# A minibinder on the surface of a lipase domain-containing protein

The surface covered by this 65-residue binder belongs to a lipase domain-containing protein. It combines strands and loops near the start of the target chain with helices from further along, and bears aromatic, aliphatic and polar side chains. All structures and binding effects described here are computed, and none has been measured.

Target sequence: MKRWDDNRNDEKRFTQKLDSLKYNFGNCPVYFEEPCSPYATKFILSTGKGDNVSYHDLDPLQPIIPKDYNVFLPLKIVVHGYGGLNVDSATTNVTKAYQDVGYNVIIVDWEPLASLPCYVTAYLNTWHVGQCLGILSVNLLSYGITPSLTHVIGFSLGAHVAGFAGANIKNAVGFPFMRITGNSFLIR

Starting binder sequence: EVKVFTAEDAENTTVEVADDSEKTPDVTEDGDVTTVVVYYKDKDGNDKTVTFIFEPGKPVIIIEQ

Structure prediction before any mutation:
């Protein structure tokens, strides 16, 4: 019997991952034990330029980098803050600006762990997301994409993600990211 | 008491998270170690704290007081 013919088992697996995200203080999930869950944190790589960008979902444990990745430019990693990508326009505007130049951009979408009204647990979850970004960054080394050519930009709580990822990558490989930018002007 | 917070502990713990005008976490950093103190009220209304210690490459340490 094929597993994919059993849709109810696939939904149960998603429910278990969502229940793991609900390590909650009340109704607010806290996620500490698994470094990277594709249901809690998504890493979306854009390649190309301007209106001709392509988007690629990256598995942080086994990333697959597309052939049109521009090896001559630094990697930009953009991390949204509390409430997700759609709470303010700054994350989207910065991403678009980098895409217009032709930078490779990784968008870190951690909205399930950063949702209103769960500010305290979102703060705690920045550790988990930071570790997951660090793991992705280590695995990118197999493609020659190094921390010394990587710039991480965090908005609001995303700045804490960036800082934790910076500490993680430095601990793992001995080198910091090229640059970490924290934008505290972004509201929750 | 020091314990490692597990997924099972999270599912069995009920905490009202203050996400409006209540105390925000106290955060301190010492090198690569970050300590976060969370203030909450238990279901009986008692003031409680829980401390999280984050260090790269190590499990999260959780201290209840």
């Amino acid at each position: 019997m094929k597993r994919w013919d059993d849709n109810r088992n696939d939904e149960k697996r998603f429910t278990q991952k969502l229940d793991s995200l609900k390590y909650n203080f009340g109704n607010c999930p806290v996620y500490f034990e698994e470094p990277c869950s594709p249901y809690a944190t998504k890493f979306i790589l854009s390649t190309g330029k301007g209106d001709n960008v392509s988007y690629h979902d990256l598995d942080p444990l086994q990333p697959i980098i597309p052939k049109d990745y521009n090896v001559f430019l630094p990697l930009k990693i953009v991390v949204h803050g509390y409430g997700g990508l759609n709470v303010d326009s700054a994350t989207t505007n910065v991403t678009k600006a980098y895409q217009d130049v032709g930078y490779n951009v990784i968008i870190v979408d951690w909205e399930p762990l950063a949702s209103l009204p769960c500010y305290v647990t979102a703060y705690l979850n920045t550790w988990h997301v930071g570790q997951c970004l660090g793991i992705l960054s280590v695995n990118l080394l197999s493609y020659g994409i190094t921390p010394s050519l990587t710039h991480v930009i965090g908005f609001s709580l995303g700045a804490h993600v960036a800082g934790f990822a910076g500490a993680n990558i430095k601990n793992a490989v001995g080198f910091p990211f090229m640059r970490i930018t924290g934008n505290s002007f972004l509201i929750r | 008491e020091v314990k490692v917070f597990t997924a099972e502990d999270a599912e069995n713990t009920t905490v009202e998270v203050a996400d409006d005008s209540e105390k925000t976490p106290d955060v301190t950093e010492d090198g690569d170690v970050t300590t976060v103190v969370v203030y909450y009220k238990d279901k009986d209304g008692n003031d409680k704290t829980v401390t999280f210690i984050f260090e790269p490459g190590k499990p999260v340490i959780i201290i209840e007081q």

The starting binder has no reliably predicted position on the target. It serves as the first working design, and each variant is compared with the working design of the moment. Mutations always refer to the binder.

1. Lysine 23, in a loop, is changed to methionine. Predicted affinity rises sharply, and this variant becomes the working design. The binder now settles into a defined position, with Met23 against target Phe25 and Val120. A flexible, uncharged side chain probably suits this hydrophobic patch, where lysine's charge would be costly to bury.

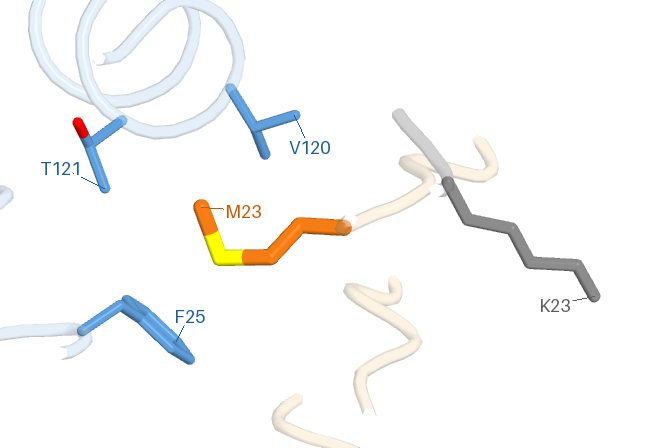
Lysine 23 (gray) to methionine (orange) beside target Phe25, Val120 and Thr121 (blue), with the old binder overlaid on the new pose. The close-ups each come from a single predicted structure, whose polar contacts are dashed; the text follows the consensus of the predictions, so the two can differ.

2. Threonine 13 to asparagine, in the second strand, leaves the ranking about level, and the working design stays. Both residues touch target Tyr23 and hydrogen-bond to Asn24, although asparagine loses the backbone bond to Lys22. Much of this contact uses the main chain, which may explain the tolerance.

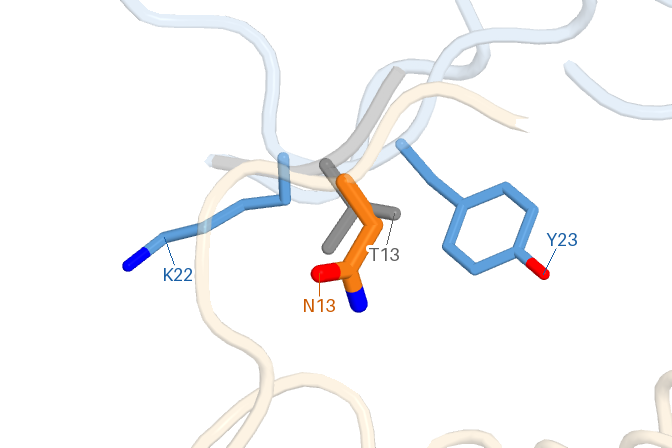
Threonine 13 to asparagine, with target Lys22 and Tyr23.

3. With loop proline 56 changed to asparagine, the modelled interaction gets much weaker, and the variant is dropped. Proline lies against target Trp127, Ala167 and Asn171, whereas asparagine only grazes Trp127. Binder Thr34, Val36 and Val60 also lose contacts, though Pro59 gains one. The rigid, nonpolar ring seems to seat this loop against the target's helices.

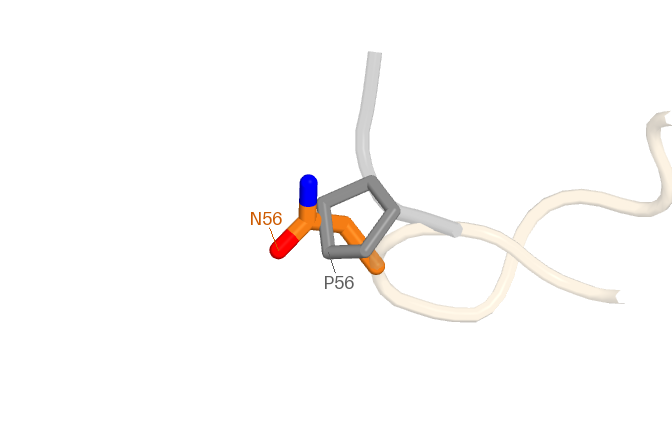
Proline 56 to asparagine, with the old binder overlaid on the new pose and no target residue near enough to draw.

4. Phenylalanine 52 to histidine, in the fifth strand, ranks worse and is not kept. Phenylalanine nestles among target Phe25, Phe32 and Leu124. Histidine keeps Leu124 and hydrogen-bonds to Tyr23, but leaves both phenylalanines. New contacts elsewhere do not make up the difference, suggesting that this hydrophobic cluster prefers a nonpolar ring.

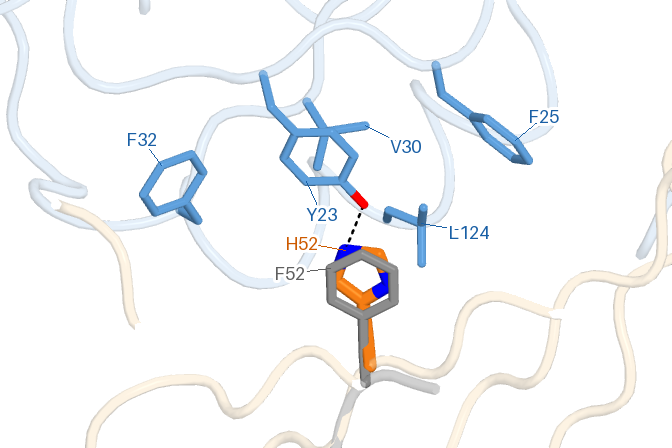
Phenylalanine 52 to histidine among target Tyr23, Phe25, Phe32 and Leu124.

5. Valine 27 to asparagine, in the third strand, comes with glutamate 64 to aspartate, in the sixth. Predicted affinity falls steeply, and both are discarded. Val27 had touched target Tyr123 and Glu64 had hydrogen-bonded to Tyr23, but the binder can no longer be placed reliably. Added polarity at 27, shorter reach at 64, or both could be responsible.

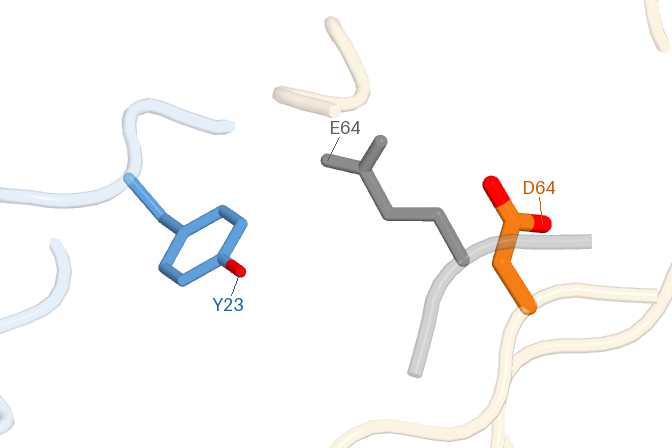
Glutamate 64 to aspartate, with target Tyr23.

6. Two loop mutations, methionine 23 to histidine and glutamate 55 to isoleucine, together rank far worse and are set aside. His23 finds no lasting partner in place of target Phe25 and Val120, and the binder moves on the surface. Residue 55 only brushes target Trp127 in either form. Losing methionine is the likelier cause, since lysine also fares poorly there, but the pair does not prove it.

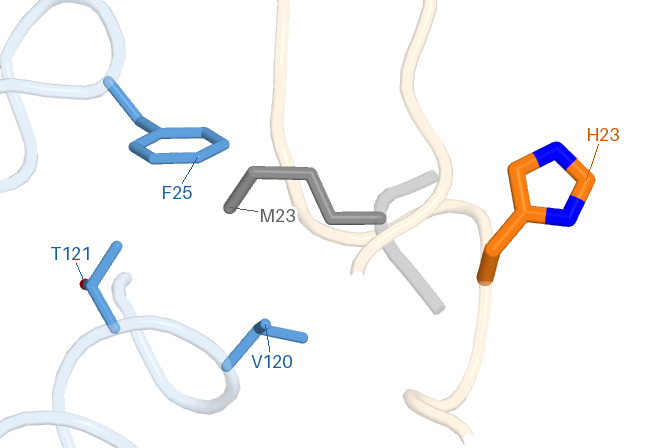
Methionine 23 to histidine, with target Phe25, Val120 and Thr121.

7. Asparagine 12 to glycine, in the second strand, is paired with proline 25 to methionine, in the third. The modelled interaction gets stronger, and both enter the working design. Residue 12 trades a hydrogen bond to the backbone of target Asp19 for a main-chain bond with Lys22. Met25 keeps proline's contact with target Val120 and extends to Tyr119 and Tyr123, while binder Asp20 and Ser21 also engage. Closer strand pairing and wider hydrophobic cover are both plausible contributors.

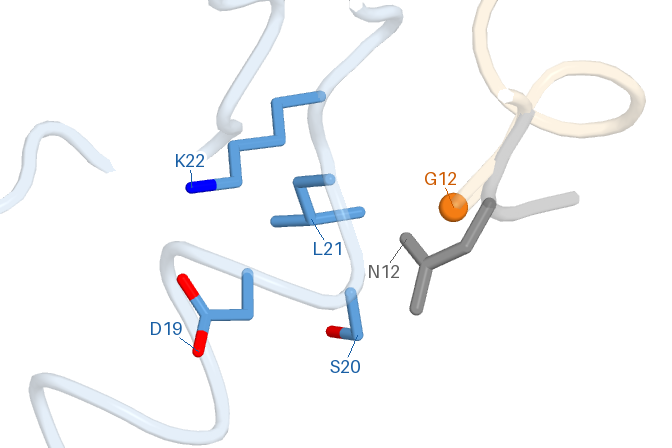
Asparagine 12 to glycine beside target Asp19, Ser20, Leu21 and Lys22.

8. Glutamate 11 to glutamine, in a loop, and valine 38 to threonine, in the fourth strand, leave predicted affinity essentially unchanged. Neither is adopted. Gln11 adds target Leu21 and Glu33 to its contact with Ser20, while the more polar Thr38 keeps Val120 but loses Phe25. The effects may cancel, or both may be small.

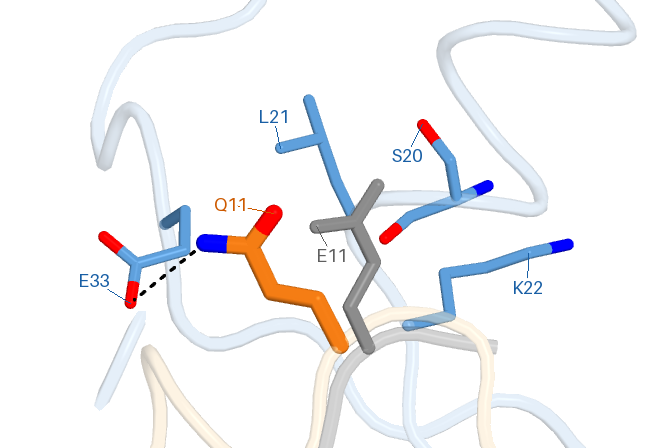
Glutamate 11 to glutamine, with target Ser20, Leu21, Lys22 and Glu33.

9. When threonine 34 in the fourth strand changes to aspartate and loop glycine 57 to threonine, predicted affinity falls, and the pair is dropped. Residue 34 still meets target Phe164. Thr57 presses closer to target Asn171, which binder Pro56 no longer touches. A charge beside an aromatic ring may be unfavorable, or threonine may distort the loop.

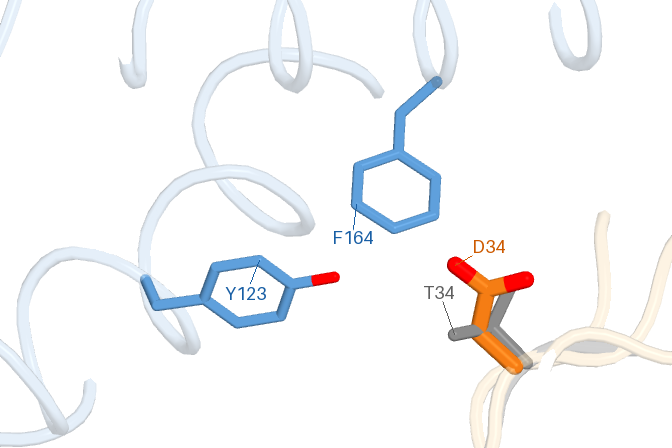
Threonine 34 to aspartate, with target Tyr123 and Phe164.

10. Loop aspartate 20 to proline, combined with phenylalanine 52 to glutamine, makes the modelled interaction much weaker, and neither is kept. No dependable bound position remains. Asp20 had touched target Cys28 and hydrogen-bonded to the Asn27 backbone, while Phe52 had filled the space among Tyr23, Phe25, Phe32 and Leu124. As with histidine, polarity at 52 is a likely liability, though proline may also strain its loop.

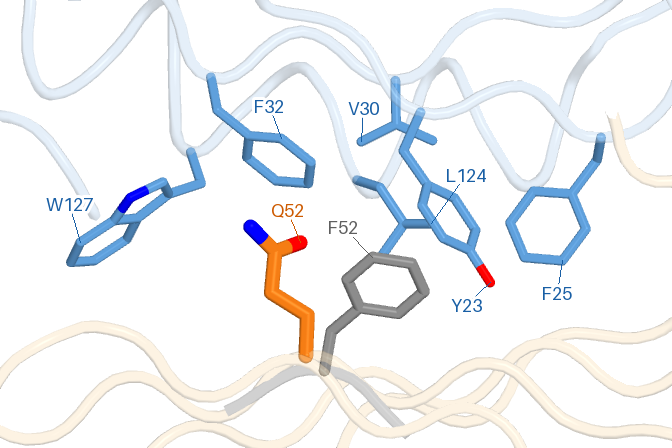
Phenylalanine 52 to glutamine, overlaid on the earlier design's pose among target Tyr23, Phe25, Phe32 and Leu124.

11. The next variant changes tyrosine 40, in the fourth strand, to tryptophan and glutamate 55 to proline. It ranks far worse and is discarded. Trp40 retains the contact with target Phe25, and Pro55 gives up only a faint touch on Trp127. These local changes explain little. Binder Asp20, Ser21 and Pro56 each lose a contact, so the bulkier ring or the stiffer loop may disturb the wider fit.

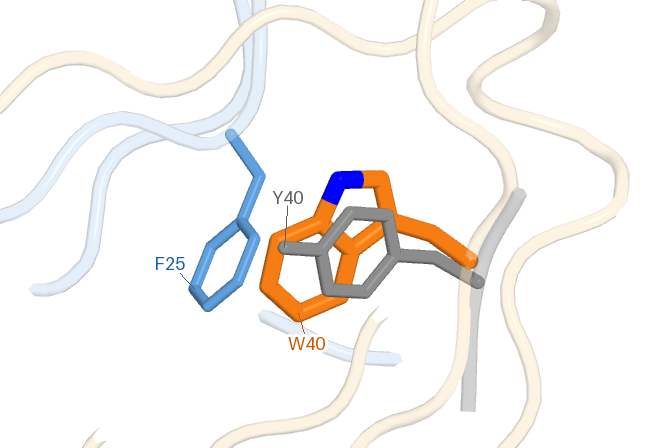
Tyrosine 40 to tryptophan, with target Phe25.

12. Valine 27 to phenylalanine and glutamate 64 to histidine lower predicted affinity, so the working design stands. Phe27 keeps target Tyr123 but loses Leu186, and His64 preserves the hydrogen bond to Tyr23. Binder Asp20 and Ser21 come away from the target. The large ring may fit less well than valine, but the mutations cannot be judged separately.

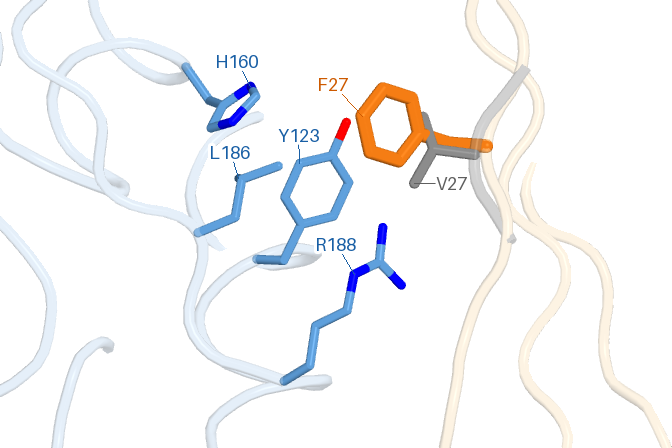
Valine 27 to phenylalanine, with target Tyr123, His160, Leu186 and Arg188.

13. Valine 50 to alanine, in the fifth strand, ranks about the same and is not carried forward. Alanine still reaches target Phe25, although binder Val27 slips off Leu186. A methyl group appears to be enough at this position.

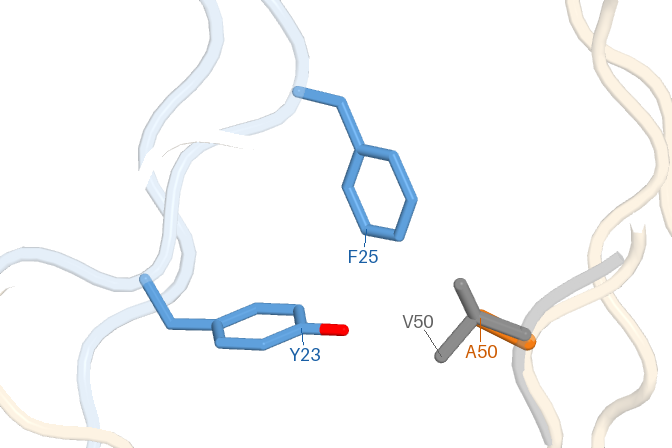
Valine 50 to alanine, with target Tyr23 and Phe25.

14. Valine 15 to leucine, in the second strand, is made along with valine 60 to threonine, in a loop. Predicted affinity rises, and both join the working design. Leu15 preserves the contacts with target Tyr23 and Phe25 and the backbone bonds to Asn24 and Gly26. Thr60 replaces nonpolar contacts with target Phe32 and Trp127 by a hydrogen bond to Trp127, which binder Pro56 touches again. The gain could come from leucine's extra bulk, threonine's hydroxyl, or both.

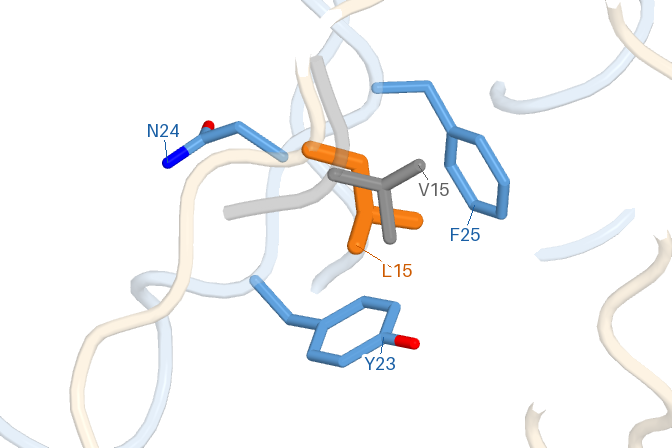
Valine 15 to leucine, with target Tyr23, Asn24 and Phe25.

15. With leucine 15 changed to proline and valine 50 to alanine, the modelled interaction gets weaker, and the variant is dropped. Pro15 still touches target Tyr23 and Phe25, but its backbone bonds to Asn24 and Gly26 vanish, and binder Thr13 and Thr14 each lose a bond to Asn24. Ala50 loses target Tyr23. Since alanine alone was tolerated, the probable cause is proline, which has no amide hydrogen for strand pairing.

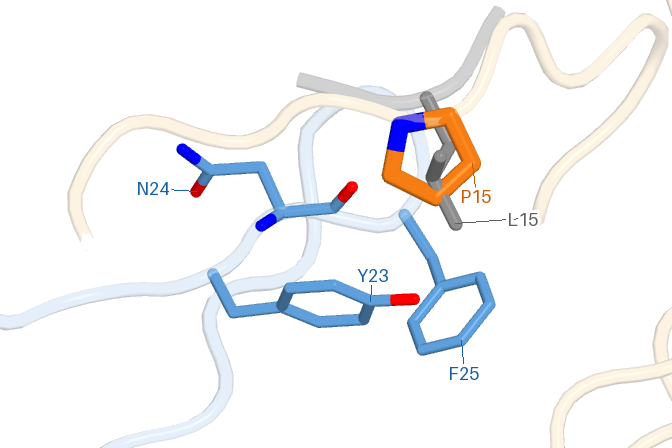
Leucine 15 to proline, with target Tyr23, Asn24 and Phe25.

16. Aspartate 20 to valine, with valine 50 to alanine, leaves the modelled interaction about as strong as before, and neither is adopted. Val20 stays against target Cys28 but cannot hydrogen-bond to Asn27, and Ala50 keeps only Phe25. The salt bridge from binder Asp26 to target Arg188 also disappears. These polar links seem to add little, perhaps because water competes for them.

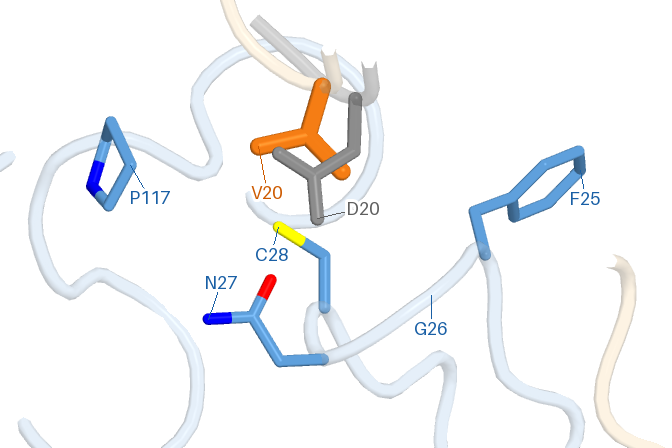
Aspartate 20 to valine, with target Gly26, Asn27, Cys28 and Pro117.

The best design overall is variant 14, which carries Gly12, Leu15, Met23, Met25 and Thr60. It ranks far better than the starting binder, and its interface is predicted with confidence.

Final binder sequence: EVKVFTAEDAEGTTLEVADDSEMTMDVTEDGDVTTVVVYYKDKDGNDKTVTFIFEPGKPTIIIEQ

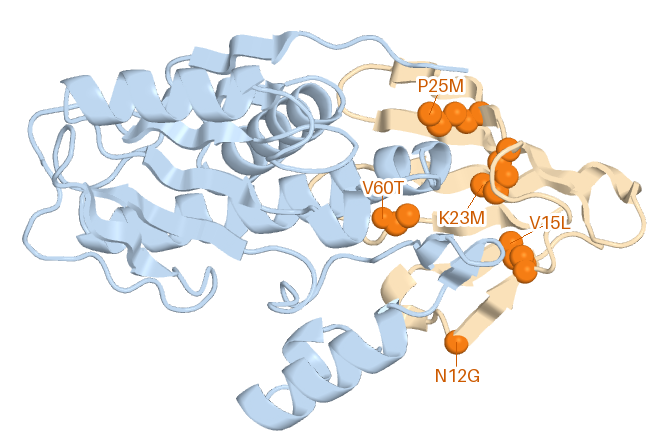
The final complex, with the target pale blue, the binder pale orange and side chains that differ from the start as orange spheres.

For this target, the predictions favor broad hydrophobic cover beside a paired strand. The clearest preferences in the binder are methionine at 23 for target Phe25 and Val120, phenylalanine at 52 for the cluster around Phe32 and Leu124, and proline at 56 against Trp127 and Ala167. Binder residues 13 to 15 should keep their backbone bonds along target Lys22 to Gly26, with an aliphatic side chain at 15.

Glycine at binder position 12 with methionine at 25, and leucine at 15 with threonine at 60, are favored as pairs. Positions 13 and 50 accept modest changes, and 20 tolerates valine. The predictions argue against polar or charged replacements at 23, 52 and 56, and against proline within the paired strand. Larger rings at 27 and 40 also call for caution, although each was tried only alongside another mutation.